Antibody Fv variants against an archaeal polymerase beta nucleotidyltransferase domain protein

The binder covered a largely helical surface of an archaeal polymerase beta nucleotidyltransferase domain-containing protein, where acidic and hydrophobic side chains lay beside a short strand. All structures and effects described here were predicted computationally, and none was checked by experiment.

Target sequence: MAELKKQERSIIKVLENEKDILFAYLFGSYAKGTQDEKSDIDIAVYLIDEKILEKYPLYPSKIAIRIEDVLDKKKVDVRILNGSTLRFRNQVLMHGKLLHSKDEKKRIEFETSSLDQYYDFKPHIDRYDAARRARLGV

Starting Fv: VH: QVQLQQSGPRLVRPSQTLSLTCAISGDSVSEYGSYWNWIRQSPSRGLEWLGYTYYRSKWSNDYAVSVKSRITVNPDTSRNQFTLQLNSVTPEDTALYYCARTDSGRYFDYWGQGTLVTVSS VL: QSALTQPASVSGSPGQSITISCTGTSSDVKIRAHVSWYQQHPDKAPKVLLYYVIKRPSGVSSRFSGSKSGNTASLTISGLQAEDQADYHCSSLLSSGTYVFGGGTKLTVL

Folding the sequences together gives this model.
């Protein structure tokens, strides 16, 4: 717990210094507490203007490297929330942890809108998942 | 483990200022992601969120429209606590007052013990 | 007048299931997917049961479940126990970034 909290503070400082990041979440095994020594640290970021990716398509990798530089031998993966699927956004919101936000009102609206859209689409998602499980014999 | 301990007067006269304090242990009032709220409860109005303060590189507040003109929520980092000030109280402000923490705006996960405040002559 | 409408009381027998509703009261107070539910025993502070409509924090029994349809969120308690006798409150986060609560529901276990 103390080591993870120290890592989070270091990650947050990097995210604060990134002018193009509006808010960010920890997700995956570290957010669930199921990580092992080989687990990546998974971070989802919402950009102020996603057009930065047109000019700098490796921006997510650049952020990952900057975070890795302040951590002790941890691999970091950075995913972009702008334009992501409803399933991914729901995964991040339901199982993730907020790390940083520069605009709380925009973050709250992003979360609420993403969850509203997910629940509106959930019957279709459930039918698709049931059909997939049936094809795979699970 | 976060614990919230409330203190303050139980009787306040109309037109005066209601002041309550919430002392925090197991967390810092300036902890990133923590919101420090005041909520009150009465038989006629049920639970009513009043406002919060939080720190993200600077201190920020937001308040319920119904009390916005009269309320202030202040942090005190040196004593690791936060306060409620509600000005110009009336008997309609009589309620059980709670302080509470929100983690990243999701839900109220830790609550104080409650302080019953009566506003009367 | 509460921004969210809940029934004033509900009752059930041990082992039964009950559902408590929470409905937005105006066009300005539409139930969004930022819905939380709280249990409150007499003389105690509320305790969270659910957030994000369906998510249970660690340590909350799976007997508590939630759903949302249109402008109504619901809390379902299965396998009623005597200890479930309490007040239940819904809460929603509005688009303004502020919170509202329902009027509360008194659950009686018969």
């Amino acid at each position: 717990m103390a080591e993870l909290k120290k890592q989070e503070r270091s990650i947050i400082k990097v995210l604060e210094n990134e002018k193009d990041i509006l808010f960010a979440y920890l997700f995956g095994s570290y957010a669930k507490g199921t990580q092992d020594e080989k687990s990546d640290i998974d971070i989802a970021v919402y950009l102020i203007d996603e057009k930065i990716l047109e000019k700098y398509p490796l921006y997510p990798s650049k952020i990952a490297i900057r975070i890795e530089d302040v951590l002790d031998k941890k691999k970091v993966d950075v995913r972009i929330l702008n334009g992501s699927t409803l399933r991914f956004r729901n995964q991040v919101l339901m199982h993730g942890k907020l790390l940083h936000s520069k605009d709380e009102k925009k973050r709250i609206e992003f979360e609420t809108s993403s969850l509203d859209q997910y629940y509106d689409f959930k019957p279709h998602i459930d039918r698709y998942d049931a059909a997939r499980r049936a094809r795979l014999g699970v | 483990q976060v614990q919230l301990q409330q203190s303050g007067p139980r009787l306040v006269r109309p037109s005066q200022t209601l002041s309550l304090t919430c002392a925090i242990s197991g967390d810092s009032v300036s902890e990133y992601g923590s919101y420090w709220n005041w909520i009150r409860q009465s038989p006629s109005r049920g639970l009513e969120w009043l406002g919060y303060t939080y720190y993200r590189s600077k201190w920020s507040n937001d308040y319920a429209v119904s009390v916005k003109s009269r309320i202030t929520v202040n942090p005190d980092t040196s004593r690791n606590q936060f306060t409620l000030q509600l000005n110009s109280v009336t008997p309609e402000d009589t309620a059980l007052y709670y302080c509470a923490r929100t983690d990243s705006g999701r839900y109220f996960d830790y609550w104080g013990q409650g302080t019953l405040v009566t506003v009367s002559s | 007048q509460s921004a969210l409408t809940q029934p004033a009381s509900v009752s059930g027998s041990p082992g039964q299931s009950i559902t408590i509703s929470c409905t937005g009261t105006s066009s300005d107070v539409k139930i969004r997917a930022h819905v939380s539910w709280y249990q409150q025993h007499p003389d105690k502070a509320p305790k969270v049961l659910l957030y994000y409509v369906i998510k249970r924090p660690s340590g909350v029994s799976s007997r508590f479940s939630g759903s949302k349809s249109g402008n109504t969120a619901s809390l379902t308690i299965s396998g009623l126990q005597a200890e479930d006798q309490a007040d239940y409150h819904c809460s929603s986060l509005l688009s303004s970034g502020t919170y509202v609560f329902g009027g509360g529901t008194k659950l009686t276990v018969l």

The prefixes H: and L: mark the binder's heavy and light chains, and unprefixed residues belong to the target. Numbering is sequential along each chain. Each mutation was made on the current lead, initially the starting Fv.

Round 1 tested L:R32Y in CDR-L1, where the arginine formed salt bridges with E109 and D116 and lay against T112. Predicted binding was weaker. The variant could not be placed reliably, leaving open whether the lost charge or the added ring was responsible.

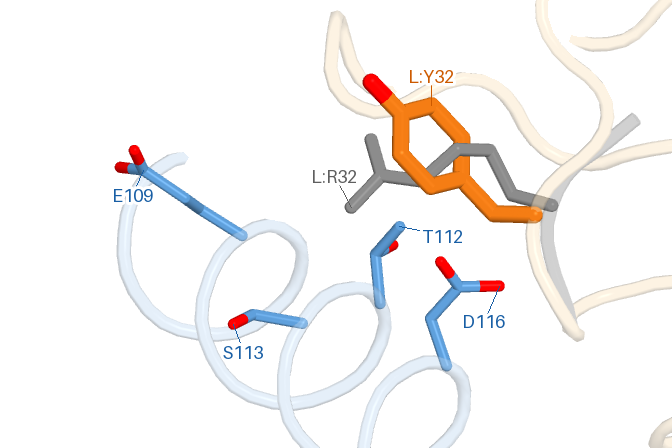
L:R32Y beside E109, T112, S113 and D116, with the old side chain gray, the new one orange and target residues blue. Dashes in these pictures mark polar contacts in a single prediction; the description keeps to bonds found in a majority of the models.

Round 2 replaced the same salt-bridging arginine with histidine, L:R32H. Predicted binding was about the same, and arginine stayed. Histidine touched T112 and hydrogen-bonded to D116, while L:K68 reached Y119. These contacts may have offset the loss of the salt bridges and of hydrogen bonds elsewhere to R107 and E111.

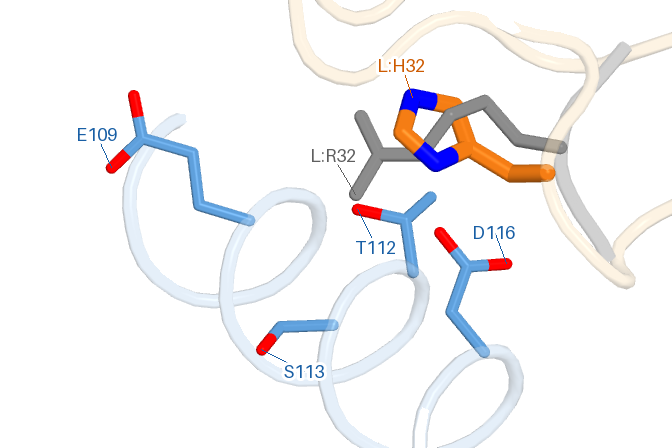
L:R32H beside E109, T112, S113 and D116.

In round 3, H:S104D changed a CDR-H3 serine that rested on L98 and hydrogen-bonded through its backbone to R107. The variant was predicted to bind about as tightly and was not kept. Aspartate preserved both contacts but formed no salt bridge with R107, so its charge apparently added little.

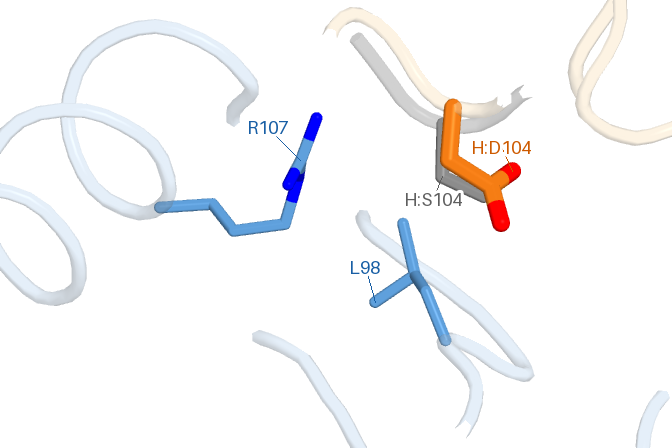
H:S104D beside L98 and R107.

Round 4 introduced L:A33K in CDR-L1. The alanine sat against L115, D116 and Y119, with its backbone hydrogen-bonded to D116. This variant was a far poorer predicted binder. No dependable pose emerged, but a long side chain probably could not fit where a methyl group had been.

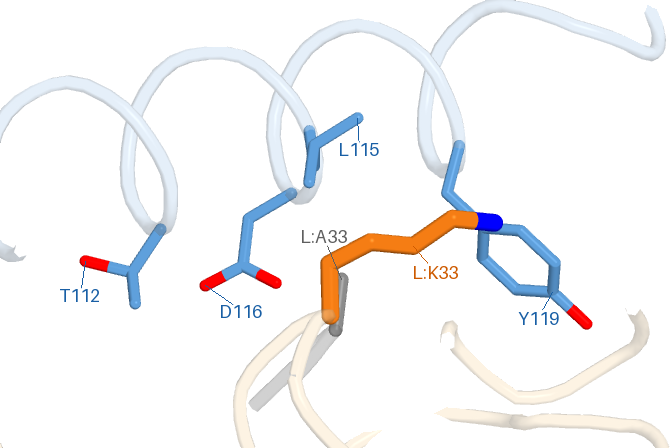
L:A33K beside T112, L115, D116 and Y119.

Round 5 made H:G105E at a CDR-H3 glycine that only grazed R107. The variant was predicted to bind more weakly. Its placement was uncertain, so contacts offered no explanation, although the loop may have needed glycine's small size or flexibility.

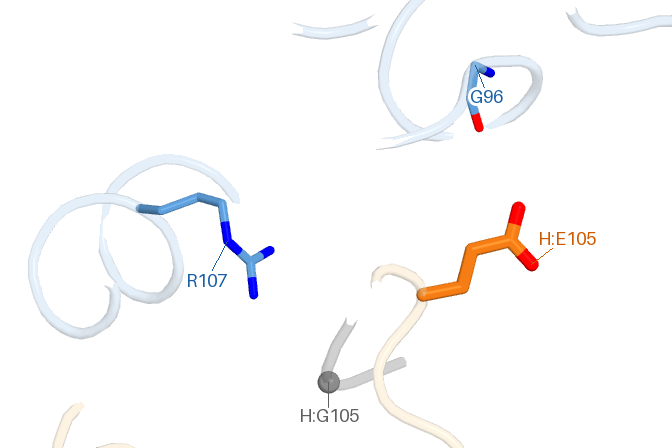
H:G105E laid onto the earlier design's pose, beside G96 and R107.

Round 6 tried L:H34L in CDR-L1, where histidine hydrogen-bonded to E111 and touched T112. Predicted binding was stronger, and the variant became the current lead. Leucine kept only the T112 contact, while H:Y32 lost its contact with L99 and L:K55 its hydrogen bond to H95. A nonpolar side chain may have suited the neighborhood of I108 and L115, but the contacts alone did not explain the gain.

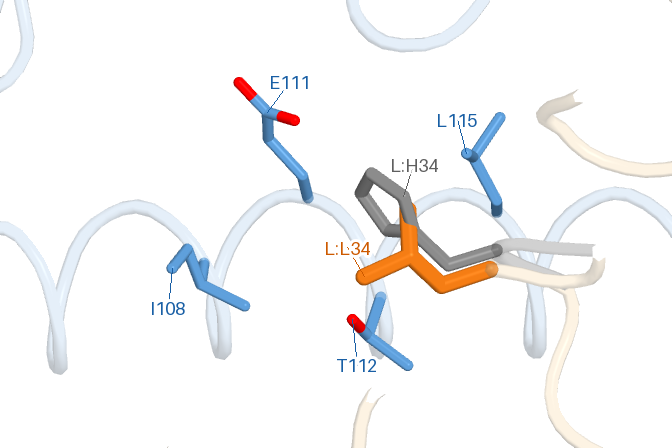
L:H34L beside I108, E111, T112 and L115.

In round 7, L:I54N replaced a CDR-L2 isoleucine that leaned on M94. Predicted binding hardly changed, and isoleucine was retained. Asparagine merely brushed Y119, and L:A33 lost its contact with that ring. Packing from this isoleucine seemed to contribute little.

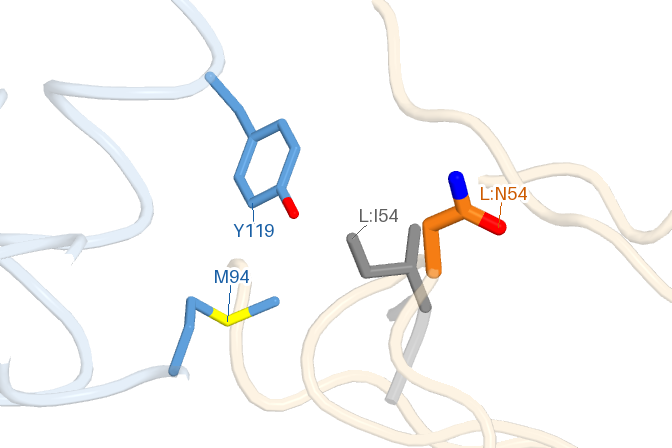
L:I54N beside M94 and Y119.

Round 8 repeated L:R32H, now alongside L:L34. Here the arginine hydrogen-bonded to S113 in addition to its contacts with E109, T112 and D116. Predicted binding was far weaker, and the model gave no trustworthy pose. The contrast with round 2 suggested that tolerance for histidine depended on the residue at light-chain position 34.

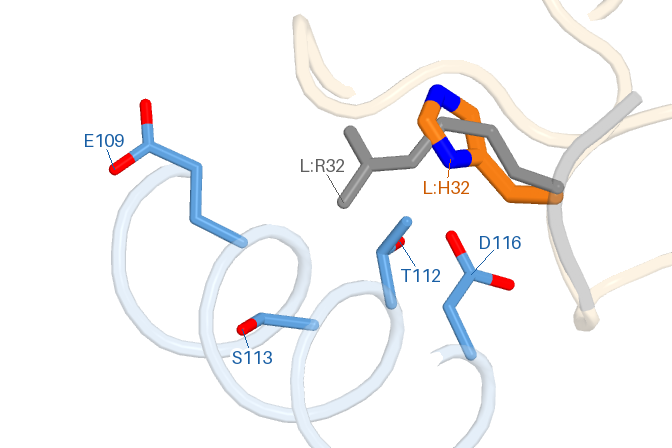
L:R32H near E109, T112, S113 and D116.

Round 9 revisited L:R32Y, removing the same arginine from between E109 and D116. The result was a poorer predicted binder than the current lead. Tyrosine made only glancing contact with T112, and the backbone hydrogen bond from L:A33 to D116 disappeared. The ring apparently added bulk without finding a partner.

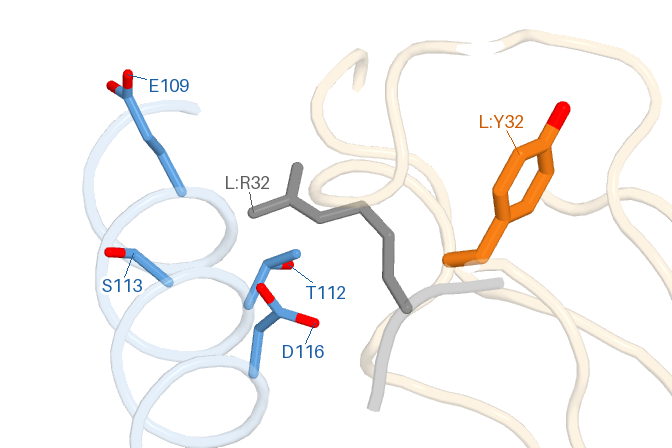
L:R32Y near E109, T112, S113 and D116.

Round 10 exchanged that salt-bridging arginine for leucine, L:R32L. Predicted binding was essentially unchanged, and arginine remained. Leucine had no lasting target contact, and the backbone hydrogen bonds from L:A33 to D116 and H:S104 to R107 were lost. The salt bridges therefore seemed dispensable, and the earlier setbacks here may have reflected a poor fit of aromatic rings.

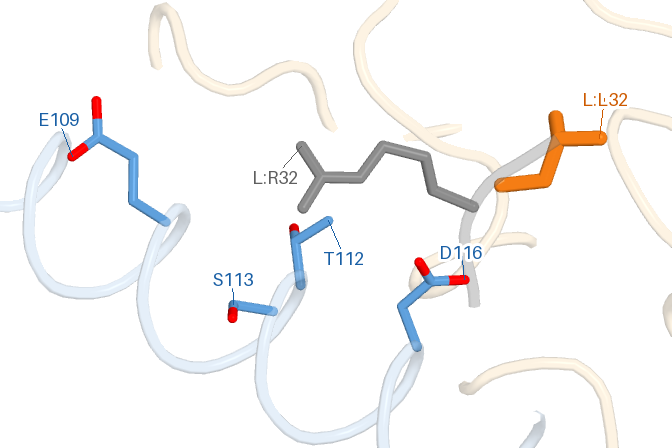
L:R32L beside E109, T112, S113 and D116.

In round 11, L:A33H replaced the alanine nestled against L115, D116 and Y119. The variant was predicted to bind much more weakly. It could not be positioned with confidence, and as with lysine, crowding against the helix was the likely cause.

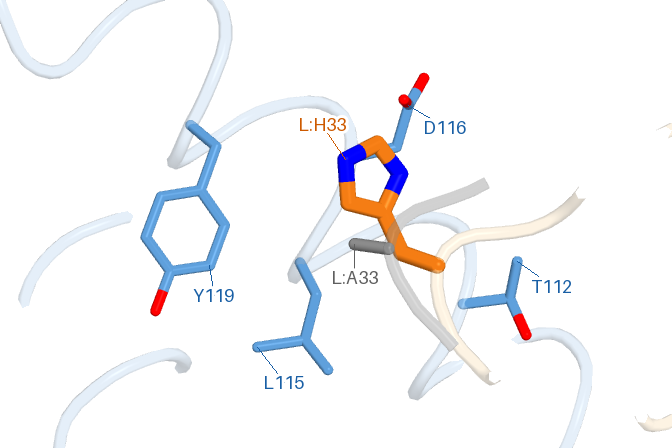
L:A33H beside T112, L115, D116 and Y119.

Round 12 tested L:S96I in CDR-L3, where serine scarcely reached K105. This was a better predicted binder and became the current lead, with L:H34L carried along. Isoleucine packed against E104, K105 and I108. Elsewhere, L:L34 gained contact with L115 and L:A33 lost contact with Y119. The larger, branched side chain probably helped by covering I108 and the nonpolar stems of the two charged residues.

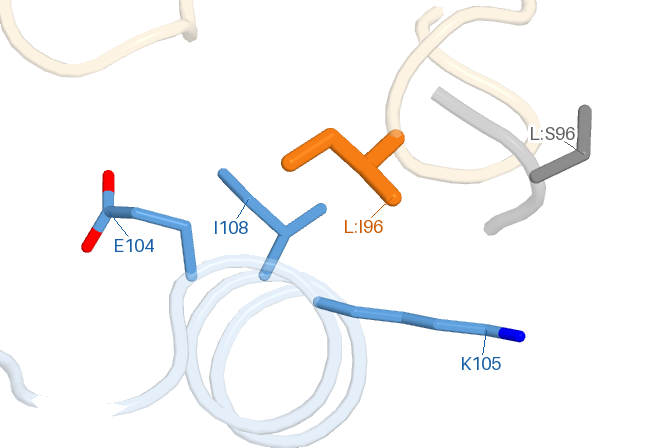
L:S96I beside E104, K105 and I108, with the old binder laid onto the new pose.

Round 13 made L:K55S in CDR-L2. The lysine lay along M94 and hydrogen-bonded to its backbone. Predicted binding weakened, so lysine stayed. Serine made only faint contact with M94, and L:L34 lost its packing against L115. Serine was presumably too short to reach the target's backbone.

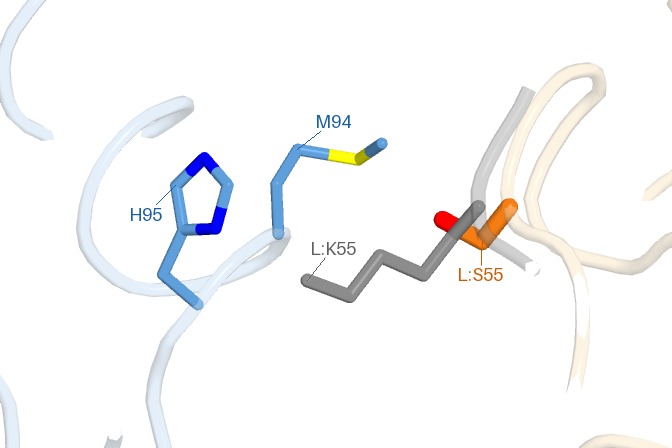
L:K55S beside M94 and H95.

In round 14, H:Y32L changed a CDR-H1 tyrosine that rested on H100 and hydrogen-bonded to it and to the S101 backbone. The variant was a comparable predicted binder and was not carried forward. Leucine held no consistent contact, which suggested that the tyrosine's interactions were worth little in this lead.

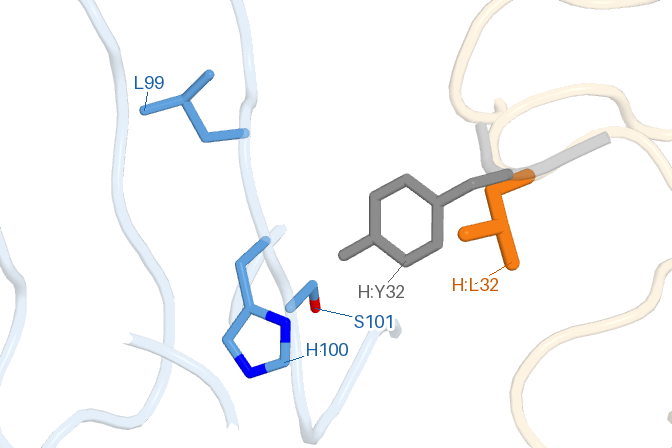
H:Y32L beside L99, H100 and S101.

Round 15 introduced H:R56F in CDR-H2. This arginine had formed a salt bridge with E104 in the starting Fv but simply packed against it in the current lead. The variant was predicted to bind more tightly and took over as the current lead. Phenylalanine contacted L98, H100, S101 and E104, so a flat, nonpolar ring probably suited the strand better than a flexible cation. Nearby changes may also have helped: H:E31 formed a salt bridge with K5, H:S57 hydrogen-bonded to E16, and H:Y32 met I12 while losing its hydrogen bonds to H100 and S101. The contact between L:L34 and L115 was lost.

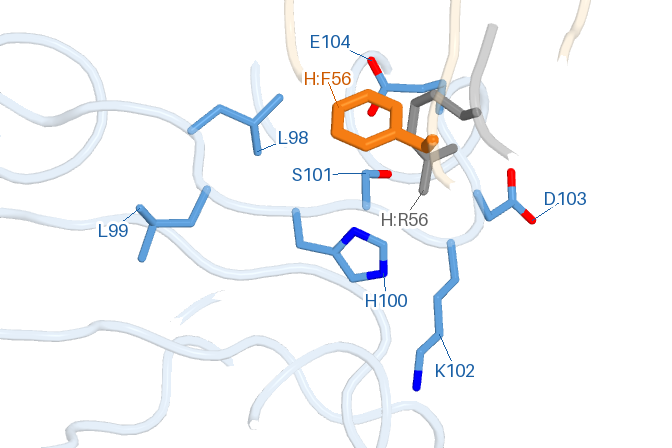
H:R56F beside the target stretch from L98 to E104.

Round 16 tried H:Y32K, at a tyrosine that now touched I12 and H100 and hydrogen-bonded to E16. Predicted binding was weaker, and tyrosine was kept. Lysine formed a salt bridge with E16, but H:E31 lost its bridge to K5, and H:F56 no longer met L98 or H100. Since leucine had been tolerated in the previous lead, the cost may have come more from disturbing these neighbors than from removing tyrosine.

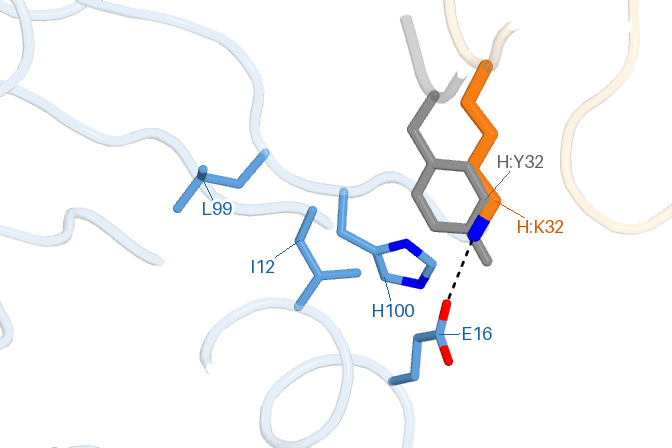
H:Y32K beside I12, E16, L99 and H100.

The best design overall was L:H34L/L:S96I/H:R56F. It was a far better predicted binder than the starting Fv, although its interface was modelled with only moderate confidence.

Final Fv: VH: QVQLQQSGPRLVRPSQTLSLTCAISGDSVSEYGSYWNWIRQSPSRGLEWLGYTYYFSKWSNDYAVSVKSRITVNPDTSRNQFTLQLNSVTPEDTALYYCARTDSGRYFDYWGQGTLVTVSS VL: QSALTQPASVSGSPGQSITISCTGTSSDVKIRALVSWYQQHPDKAPKVLLYYVIKRPSGVSSRFSGSKSGNTASLTISGLQAEDQADYHCSSLLSIGTYVFGGGTKLTVL

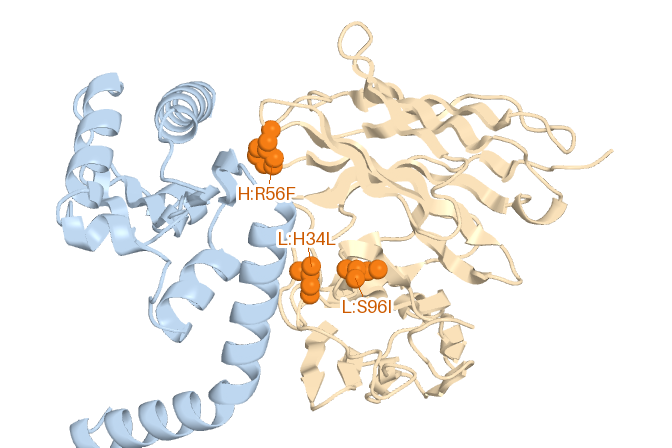
The final complex, with the target pale blue, the binder pale orange and the side chains of L:H34L/L:S96I/H:R56F as orange spheres.

Overall, the predictions favored nonpolar side chains at three binder positions: L:L34 near T112, L:I96 near I108 and H:F56 against the strand around L98 and H100. The structural case was clearest for H:F56, as the other two were not among the final model's main contacts. They also favored a small residue at L:A33, against L115, D116 and Y119, and a long hydrogen-bond donor at L:K55 for the M94 backbone. H:Y35 and H:Y54 on E104, L:Y52 across M94, E111 and L115, and L:L93 on I108 supplied further contacts but were never varied.

Arginine or leucine suited light-chain position 32, while H:S104 and L:I54 each tolerated the one substitution tried. The changes to avoid, by these predictions, were bulk in place of L:A33, glutamate for H:G105, serine for L:K55, lysine for H:Y32, and aromatic rings in place of L:R32, particularly histidine once L:L34 was present.